# Nanobody design review: putative pterin-4-alpha-carbinolamine dehydratase

The target is the putative pterin-4-alpha-carbinolamine dehydratase of Christiangramia forsetii.

Target sequence: MMNKLSEEEIQDKLKKFDGWTYAKKSIHTSFQFENFKEAFTVMTRIAFEAEAQQHHPNWGNVFNELEISLSTHDADGVTEKDFKLARAIEDIVESTN

Starting nanobody, numbered sequentially along the chain: EVQLVESGGGLVQPGGSLRLSCAASGFTFDIYHMSWVRQAPGKGLEWVAVIRKSGDRTDYVDSVKGRFTISRDNAKKSLYLQMNSLRAEDTAVYYCARPPRGSSGRSVSGIAVRGQGTLVTVSS

Predicted structure:
Amino acid sequence: MMNKLSEEEIQDKLKKFDGWTYAKKSIHTSFQFENFKEAFTVMTRIAFEAEAQQHHPNWGNVFNELEISLSTHDADGVTEKDFKLARAIEDIVESTN
Amino acid sequence: EVQLVESGGGLVQPGGSLRLSCAASGFTFDIYHMSWVRQAPGKGLEWVAVIRKSGDRTDYVDSVKGRFTISRDNAKKSLYLQMNSLRAEDTAVYYCARPPRGSSGRSVSGIAVRGQGTLVTVSS
Repeated sequence: MMNKLSEEEIQDKLKKFDGWTYAKKSIHTSFQFENFKEAFTVMTRIAFEAEAQQHHPNWGNVFNELEISLSTHDADGVTEKDFKLARAIEDIVESTN
Repeated sequence: EVQLVESGGGLVQPGGSLRLSCAASGFTFDIYHMSWVRQAPGKGLEWVAVIRKSGDRTDYVDSVKGRFTISRDNAKKSLYLQMNSLRAEDTAVYYCARPPRGSSGRSVSGIAVRGQGTLVTVSS
């Protein structure tokens, strides 16, 4: 059973995720790295983690910038899976710095 | 409103010391690496030092290694720069800066959040 979170639940969880926002049924963030190599390295680590979780981001990269949107397609919204991946993304970015 | 306010600058003789402070407000201080950057008269912005968000690692531009020490107090939302053995070439406006998320903070690239600066003048 996939539990779509209410906006109030999402905003409460976002209090622990500074730099993420909720809009249009997704949670969003962006990062700015030193260069393309660093952005691609981080994306590669995220890709392996996303595959391990079987939950994948909607993202875009231009040079050193990475924009990420997370949602759960089957729930047509945001679920705990999105926050689990968001935490892993933050840990990856922290460990790469 | 995000604010960084530097203090502690002044006039000092070569070989002297100063301690700069930066008070941060309007954001969650302990999830950001923090940097000091400086701008000498008529020159561009130069990165000086960075400290990781936990305080466990620091790095410095080669010209200040062994003389400057960056530190932070996350409970007080404050950043510091202890400057010892000051030289004439250290004369600059010093800025407290918050690097963008994802950056190591070892450059001036992409810094959009910094204070008004505090002037350090090293002169006989």

All structures and changes in binding described here are computed predictions, not measurements.

## CDR1 and CDR3 at target Asp18 and the Gln32 strand

The first variant combines Thr28Arg, Pro100Leu and Ser107Ala, and is computed to be unfavorable against the starting design. In the starting binder, CDR1 Thr28 hydrogen-bonds to and rests against target Asp18. In CDR3, Pro100 lies against target Gln32 and Ser107 hydrogen-bonds to target Glu34. Alanine has no hydroxyl for that bond, but the variant cannot be placed reliably, so the cause stays open.

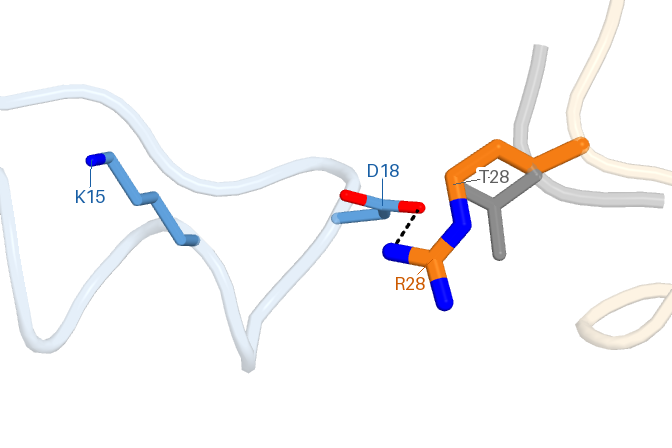
Thr28Arg near target Lys15 and Asp18, with the old side chain gray, the new one orange and target residues blue. In every panel, a dashed line is a polar contact in that particular model; only those that persist from model to model count as bonds in the text.

Pairing Pro100Leu with Ser104Ile is also computed to be unfavorable. Binder Ser104 only grazes target Glu34 and Asn97, and no dependable pose emerges for the variant. Both variants so far remove Pro100, whose ring may help shape CDR3, though neither tests it alone.

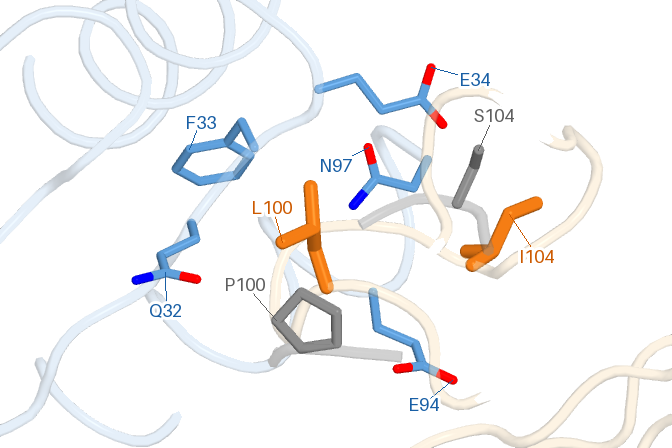
Pro100Leu and Ser104Ile with target Gln32, Glu34 and Asn97.

Thr28Lys with Ser109Arg is computed to be about neutral, so the starting design remains the current lead. Binder Lys28 trades the threonine's contacts with target Asp18 for a hydrogen bond to the backbone of target Lys15, while Arg109 only skims the surface. Binder Tyr32 settles against target Asp18, and binder Arg52 loses its bond to the backbone of target Glu94. These gains and losses plausibly cancel.

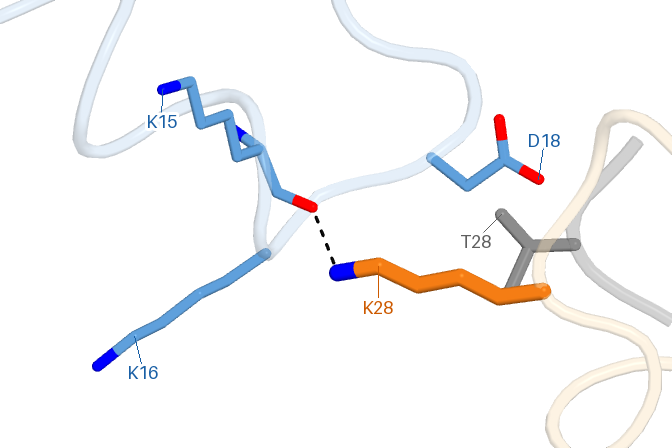
Thr28Lys beside target Lys15, Lys16 and Asp18.

The CDR3 pair Arg101Lys and Gly110Asp is computed to be unfavorable. Binder Arg101 engages the target extensively: it forms a salt bridge with Glu90, hydrogen-bonds to Thr29 and the Asp18 backbone, lies against Phe31 and pairs backbones with Gln32. Lysine keeps the charge but lacks arginine's flat fan of donors, and Asp110 adds negative charge near an acidic surface. Either could matter, as the variant's placement is uncertain.

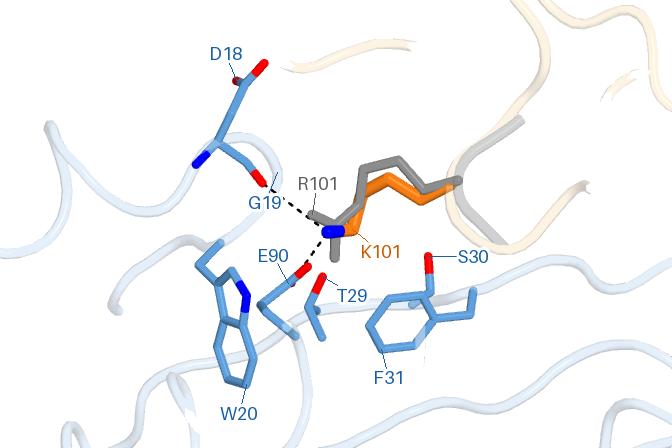
Arg101Lys among target Asp18, Thr29, Phe31 and Glu90.

## The CDRs around target Asp18 and the C-terminal helix

For Lys53Pro with Arg106Lys, the computed effect is unfavorable. CDR2 Lys53 leans on target Glu94 and forms a salt bridge with it, whereas binder Arg106 has no stable contact. There is no trustworthy new pose, but proline is the likelier cause, since it removes the charge and constrains the loop.

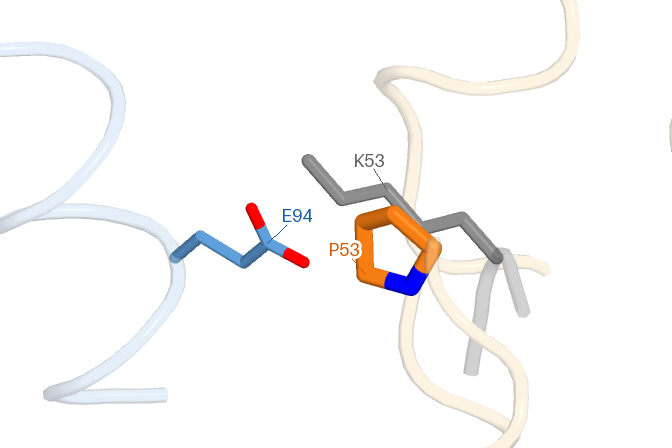
Lys53Pro next to target Glu94.

Ile31His with Tyr32Arg is computed to be favorable, and this variant becomes the current lead. Binder His31 rests on target Asp18 as isoleucine did, while Arg32 turns the tyrosine's glancing contact with that aspartate into a salt bridge. Binder Thr28 stops packing against target Asp18, but Arg101 starts to, and also bonds to the backbone of target Ser30. The new charge pair is a reasonable explanation, although the two changes are not separated.

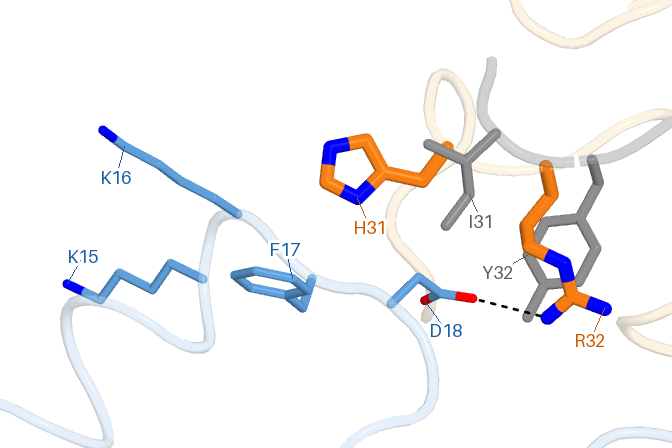
Ile31His and Tyr32Arg beside target Lys15 through Asp18.

Made on this new lead, Arg52Leu with Gly102Ser is computed to be strongly unfavorable. In the lead, binder Arg52 forms a salt bridge with target Glu94, and both lies against target Asn97 and bonds to its backbone. The binder's Gly102 backbone also bonds to that asparagine. Leucine cannot replace arginine's polar contacts and serine may crowd the loop, but no reliable pose tests either idea.

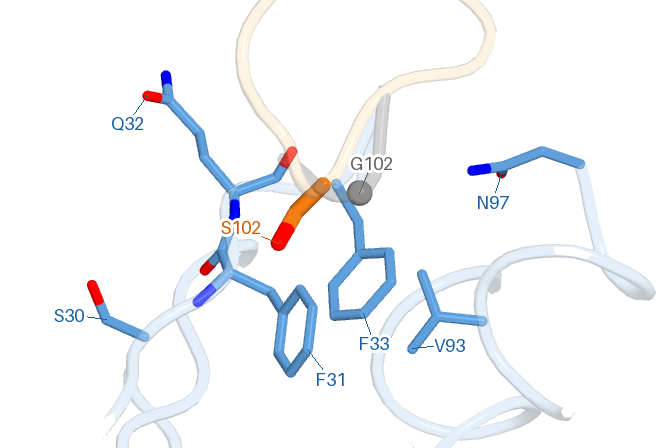
Gly102Ser overlaid on the earlier pose, with target Phe31, Gln32, Val93 and Asn97.

Together, His31Asp, His33Arg and Ser104Asn are computed to be favorable, and all three join Arg32 in the current lead. Binder His33 only brushes target Glu94. Arg33 packs against it, forms a salt bridge and a main-chain hydrogen bond with it, and bonds to the target backbone at Val93, Glu94, Thr96 and Asn97. Arginine suits such a helix end, where exposed carbonyls welcome donors and positive charge.

Binder position 31 moves from packing against target Asp18 to a salt bridge with target Arg87. Binder Asn104 reaches further than serine, bonding to target Glu38 and resting on Asn97. Elsewhere, binder Arg32 now pairs with target Glu94, Lys53 pairs with target Asp91, and Arg106 bonds to the target's Asn97 backbone. Binder Pro100 and Arg101 lose their packing against target Gln32 and Asp18, respectively. The gain belongs to the three changes jointly.

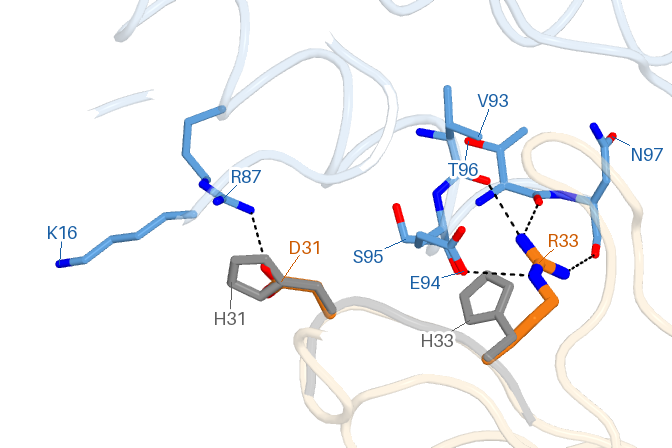
His33Arg and His31Asp near target Arg87 and Val93 through Asn97, with the old binder overlaid on the new pose.

## CDR3 at target Phe31 and Glu90

Arg32Lys, Arg101Tyr and Asn104Asp give a variant computed to be strongly unfavorable. In the current lead, binder Arg101 lies against target Gly19 and Phe31, bonds to target Thr29 and the Ser30 and Gln32 backbones, and pairs with target Glu90. Tyrosine cannot supply that salt bridge, and binder Asp104 would put an acid beside target Glu38. Both are inferences, because the variant has no well-defined pose.

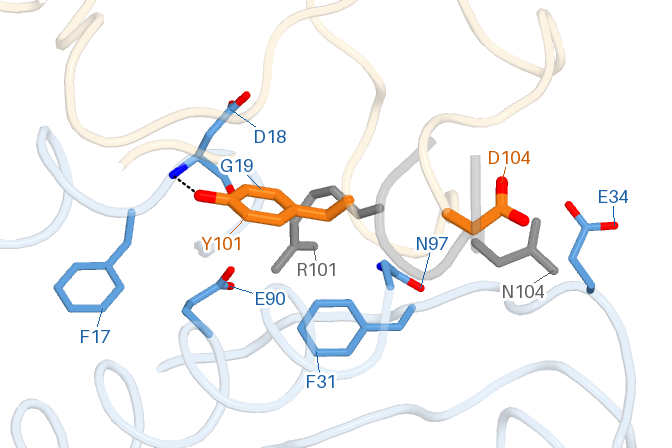
Arg101Tyr and Asn104Asp with target Phe31, Glu34, Glu90 and Asn97.

The combination of Arg32Ser, Arg101Trp and Gly102Ser is likewise computed to be highly unfavorable. It removes the charges that binder positions 32 and 101 offer to target Glu94 and Glu90. It also adds a side chain where glycine passes close to target Phe31, Phe33 and Val93. The complex is too uncertain to inspect, but aromatic bulk does not appear to compensate.

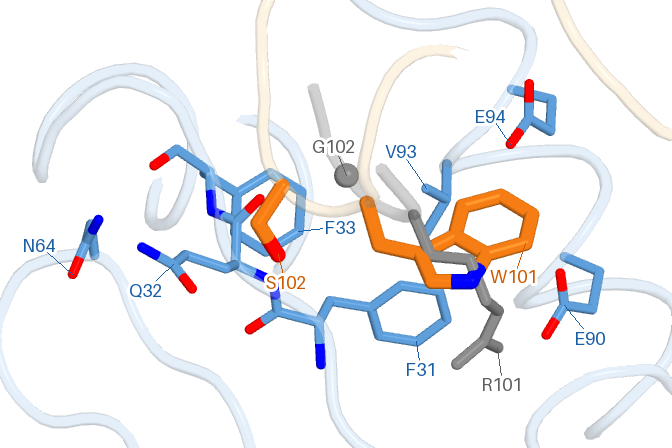
Arg101Trp and Gly102Ser overlaid on the earlier pose, near target Phe31, Phe33, Glu90 and Val93.

A large unfavorable effect is computed for Arg101Ile, Ser103Pro and Arg106Tyr. Isoleucine has none of the polar groups that binder Arg101 presents to target Thr29 and Glu90. Proline restricts the binder's backbone near target Gln32, and tyrosine may lose the bond from Arg106 to target Asn97. Without a credible pose, these costs cannot be told apart.

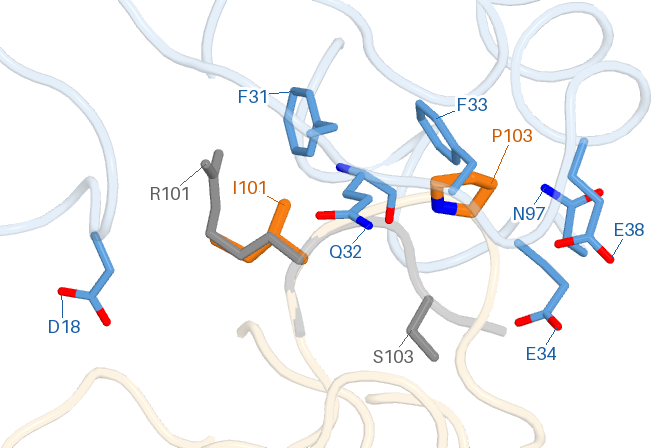
Arg101Ile and Ser103Pro overlaid on the earlier pose, beside target Phe31 through Glu34.

## CDR1 and CDR3 across the acidic face

Thr28Pro with Gly110Ala is computed to be unfavorable. The backbone of binder Thr28 hydrogen-bonds to target Asp18, whereas proline, lacking an amide hydrogen, only rests against it. Binder Ala110 hardly reaches target Gln32. The salt bridges from binder Asp31 to target Arg87 and from binder Arg32 to target Glu94 disappear. New contacts from binder Asp31, Arg52 and Lys53 apparently do not make up the loss.

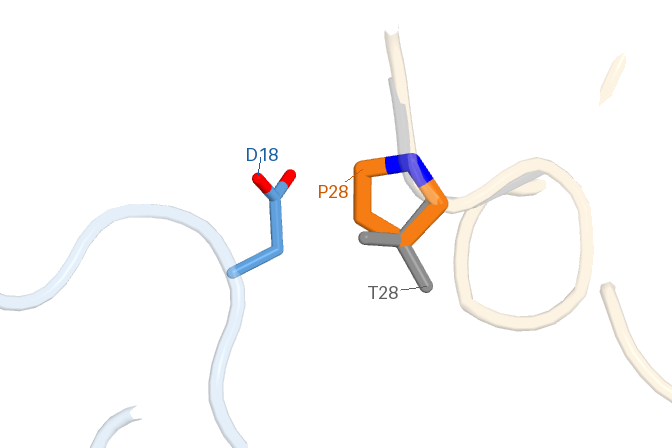
Thr28Pro at target Asp18, with the old binder overlaid on the new pose.

With Arg33Lys, Arg52Ser and Gly102Gln, the computed result is strongly unfavorable. Lysine probably cannot span the target backbone from Val93 to Asn97 as binder Arg33 does, and glutamine may not fit in glycine's place. Binder Arg52 has only marginal contacts in this lead, making it a less obvious cause. The variant cannot be positioned with confidence.

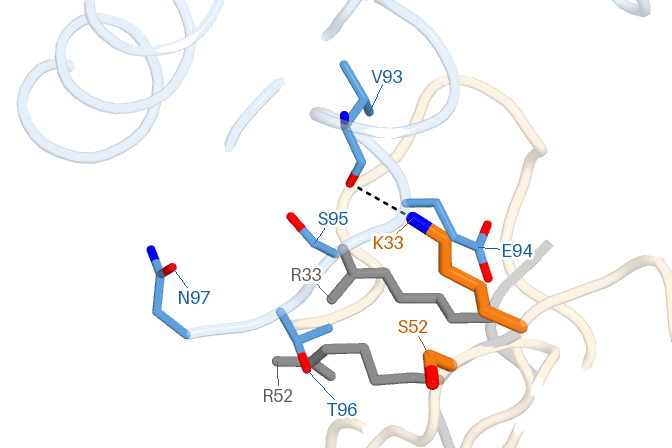
Arg33Lys and Arg52Ser beside target Val93 through Asn97.

Arg33Lys with Arg101Gly is also computed to be very unfavorable. This alters the binder's main contact with the target helix end and deletes the side chain that reaches target Thr29, Phe31 and Glu90. No convincing pose results, consistent with weakening two anchors at once.

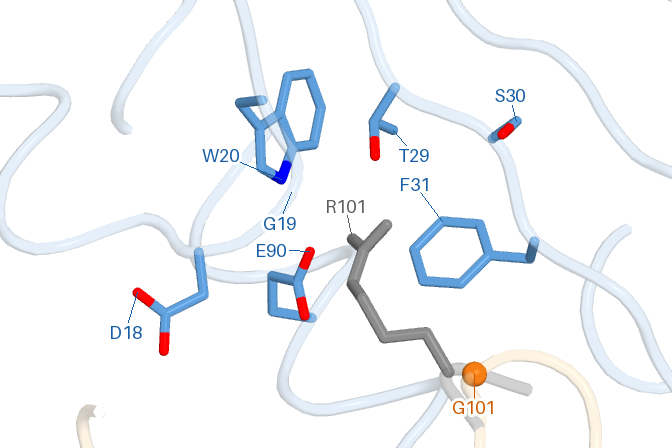
Arg101Gly overlaid on the earlier pose, among target Thr29, Phe31 and Glu90.

The variant carrying Arg32Asp, Arg33Asn and Arg106Thr is computed to be strongly unfavorable. Binder Asp32 gives up the salt bridge to target Glu94 and sits near the like-charged target Asp18, while Asn33 and Thr106 hold no lasting contact. The binder shifts, losing its links to target Arg87, Asp91 and Glu38. Binder Lys53 pairs with target Glu94 instead, but this and other new contacts seem unable to offset the lost arginines.

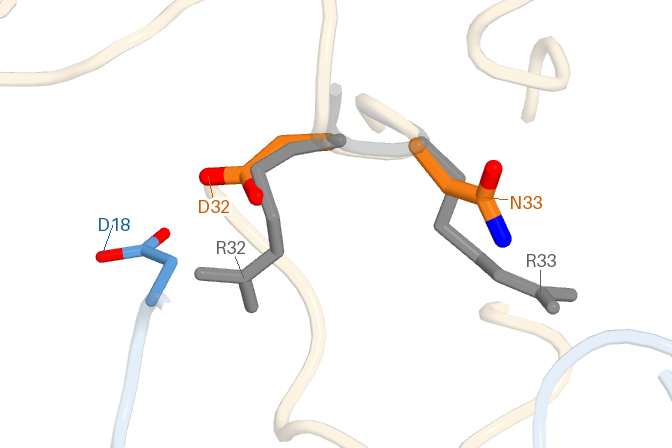
Arg33Asn and Arg32Asp with target Asp18, the old binder overlaid on the new pose.

Arg101Asn with Arg106Asn is computed to be unfavorable by a wide margin. Binder Asn101 keeps the contacts with target Ser30, Phe31 and Gln32, but loses those with Gly19, Thr29 and Glu90. Binder Asn106 makes no bond to target Asn97, Arg32 loses its salt bridge, and Arg33 loses part of its network. Holding the target strand thus seems insufficient without arginine's reach and charge.

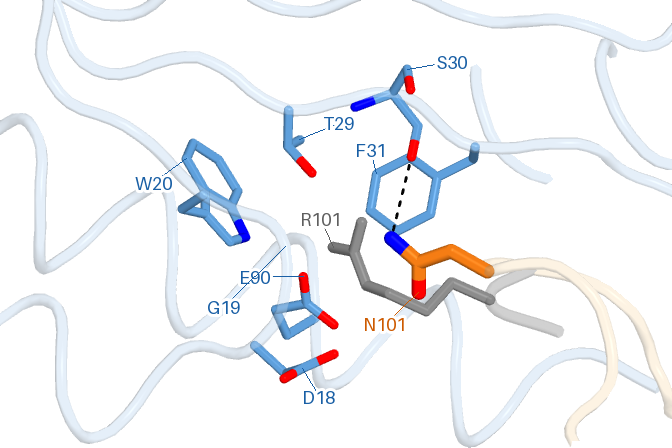
Arg101Asn among target Thr29, Ser30, Phe31 and Glu90.

For Arg33Gln with Gly102Phe, the computed effect is strongly unfavorable. Glutamine can donate hydrogen bonds but cannot form a salt bridge with target Glu94, and phenylalanine may collide with target Phe31, Phe33 or Val93. The pose is unresolved, so neither explanation is established.

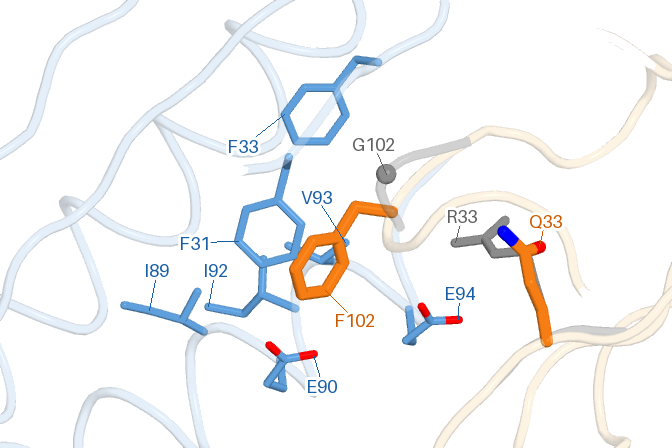
Arg33Gln and Gly102Phe overlaid on the earlier pose, near target Phe31, Phe33, Val93 and Glu94.

## The whole interface

The best design carries Ile31Asp (by way of histidine), Tyr32Arg, His33Arg and Ser104Asn. It is computed to be far more favorable than the start, with moderate confidence in its modelled interface.

Final sequence: EVQLVESGGGLVQPGGSLRLSCAASGFTFDDRRMSWVRQAPGKGLEWVAVIRKSGDRTDYVDSVKGRFTISRDNAKKSLYLQMNSLRAEDTAVYYCARPPRGSNGRSVSGIAVRGQGTLVTVSS

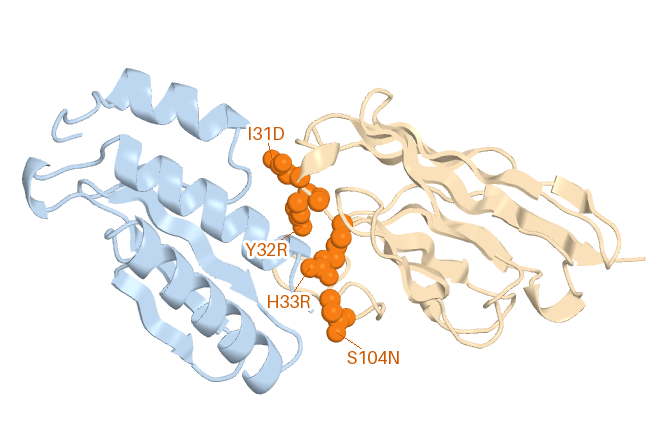
The final complex, with the target pale blue, the binder pale orange and side chains that differ from the start as orange spheres.

The predictions favor a binder that meets this acidic face with long, positively charged hydrogen-bond donors. Binder Arg33 and Arg101 carry the modelled interface, the first at the target helix end around Glu94 and the second between the target's Thr29 to Gln32 strand and Glu90. Binder Arg32 and Lys53 support them by pairing with target Glu94 and Asp91, although Lys53 also lies near the like-charged target Arg87. The favored design has an acid at binder position 31 facing that arginine, a neutral amide at 104 facing target Glu38, and Arg106 reaching the target's C-terminus.

The predictions disfavor variants that replace Arg33 or Arg101, even with lysine, put an acid at binder position 32 or 104, add a side chain at Gly102, or introduce proline at 28, 53 or 103. Every variant combines changes, so these preferences are inferred from patterns and contacts, with no single change isolated.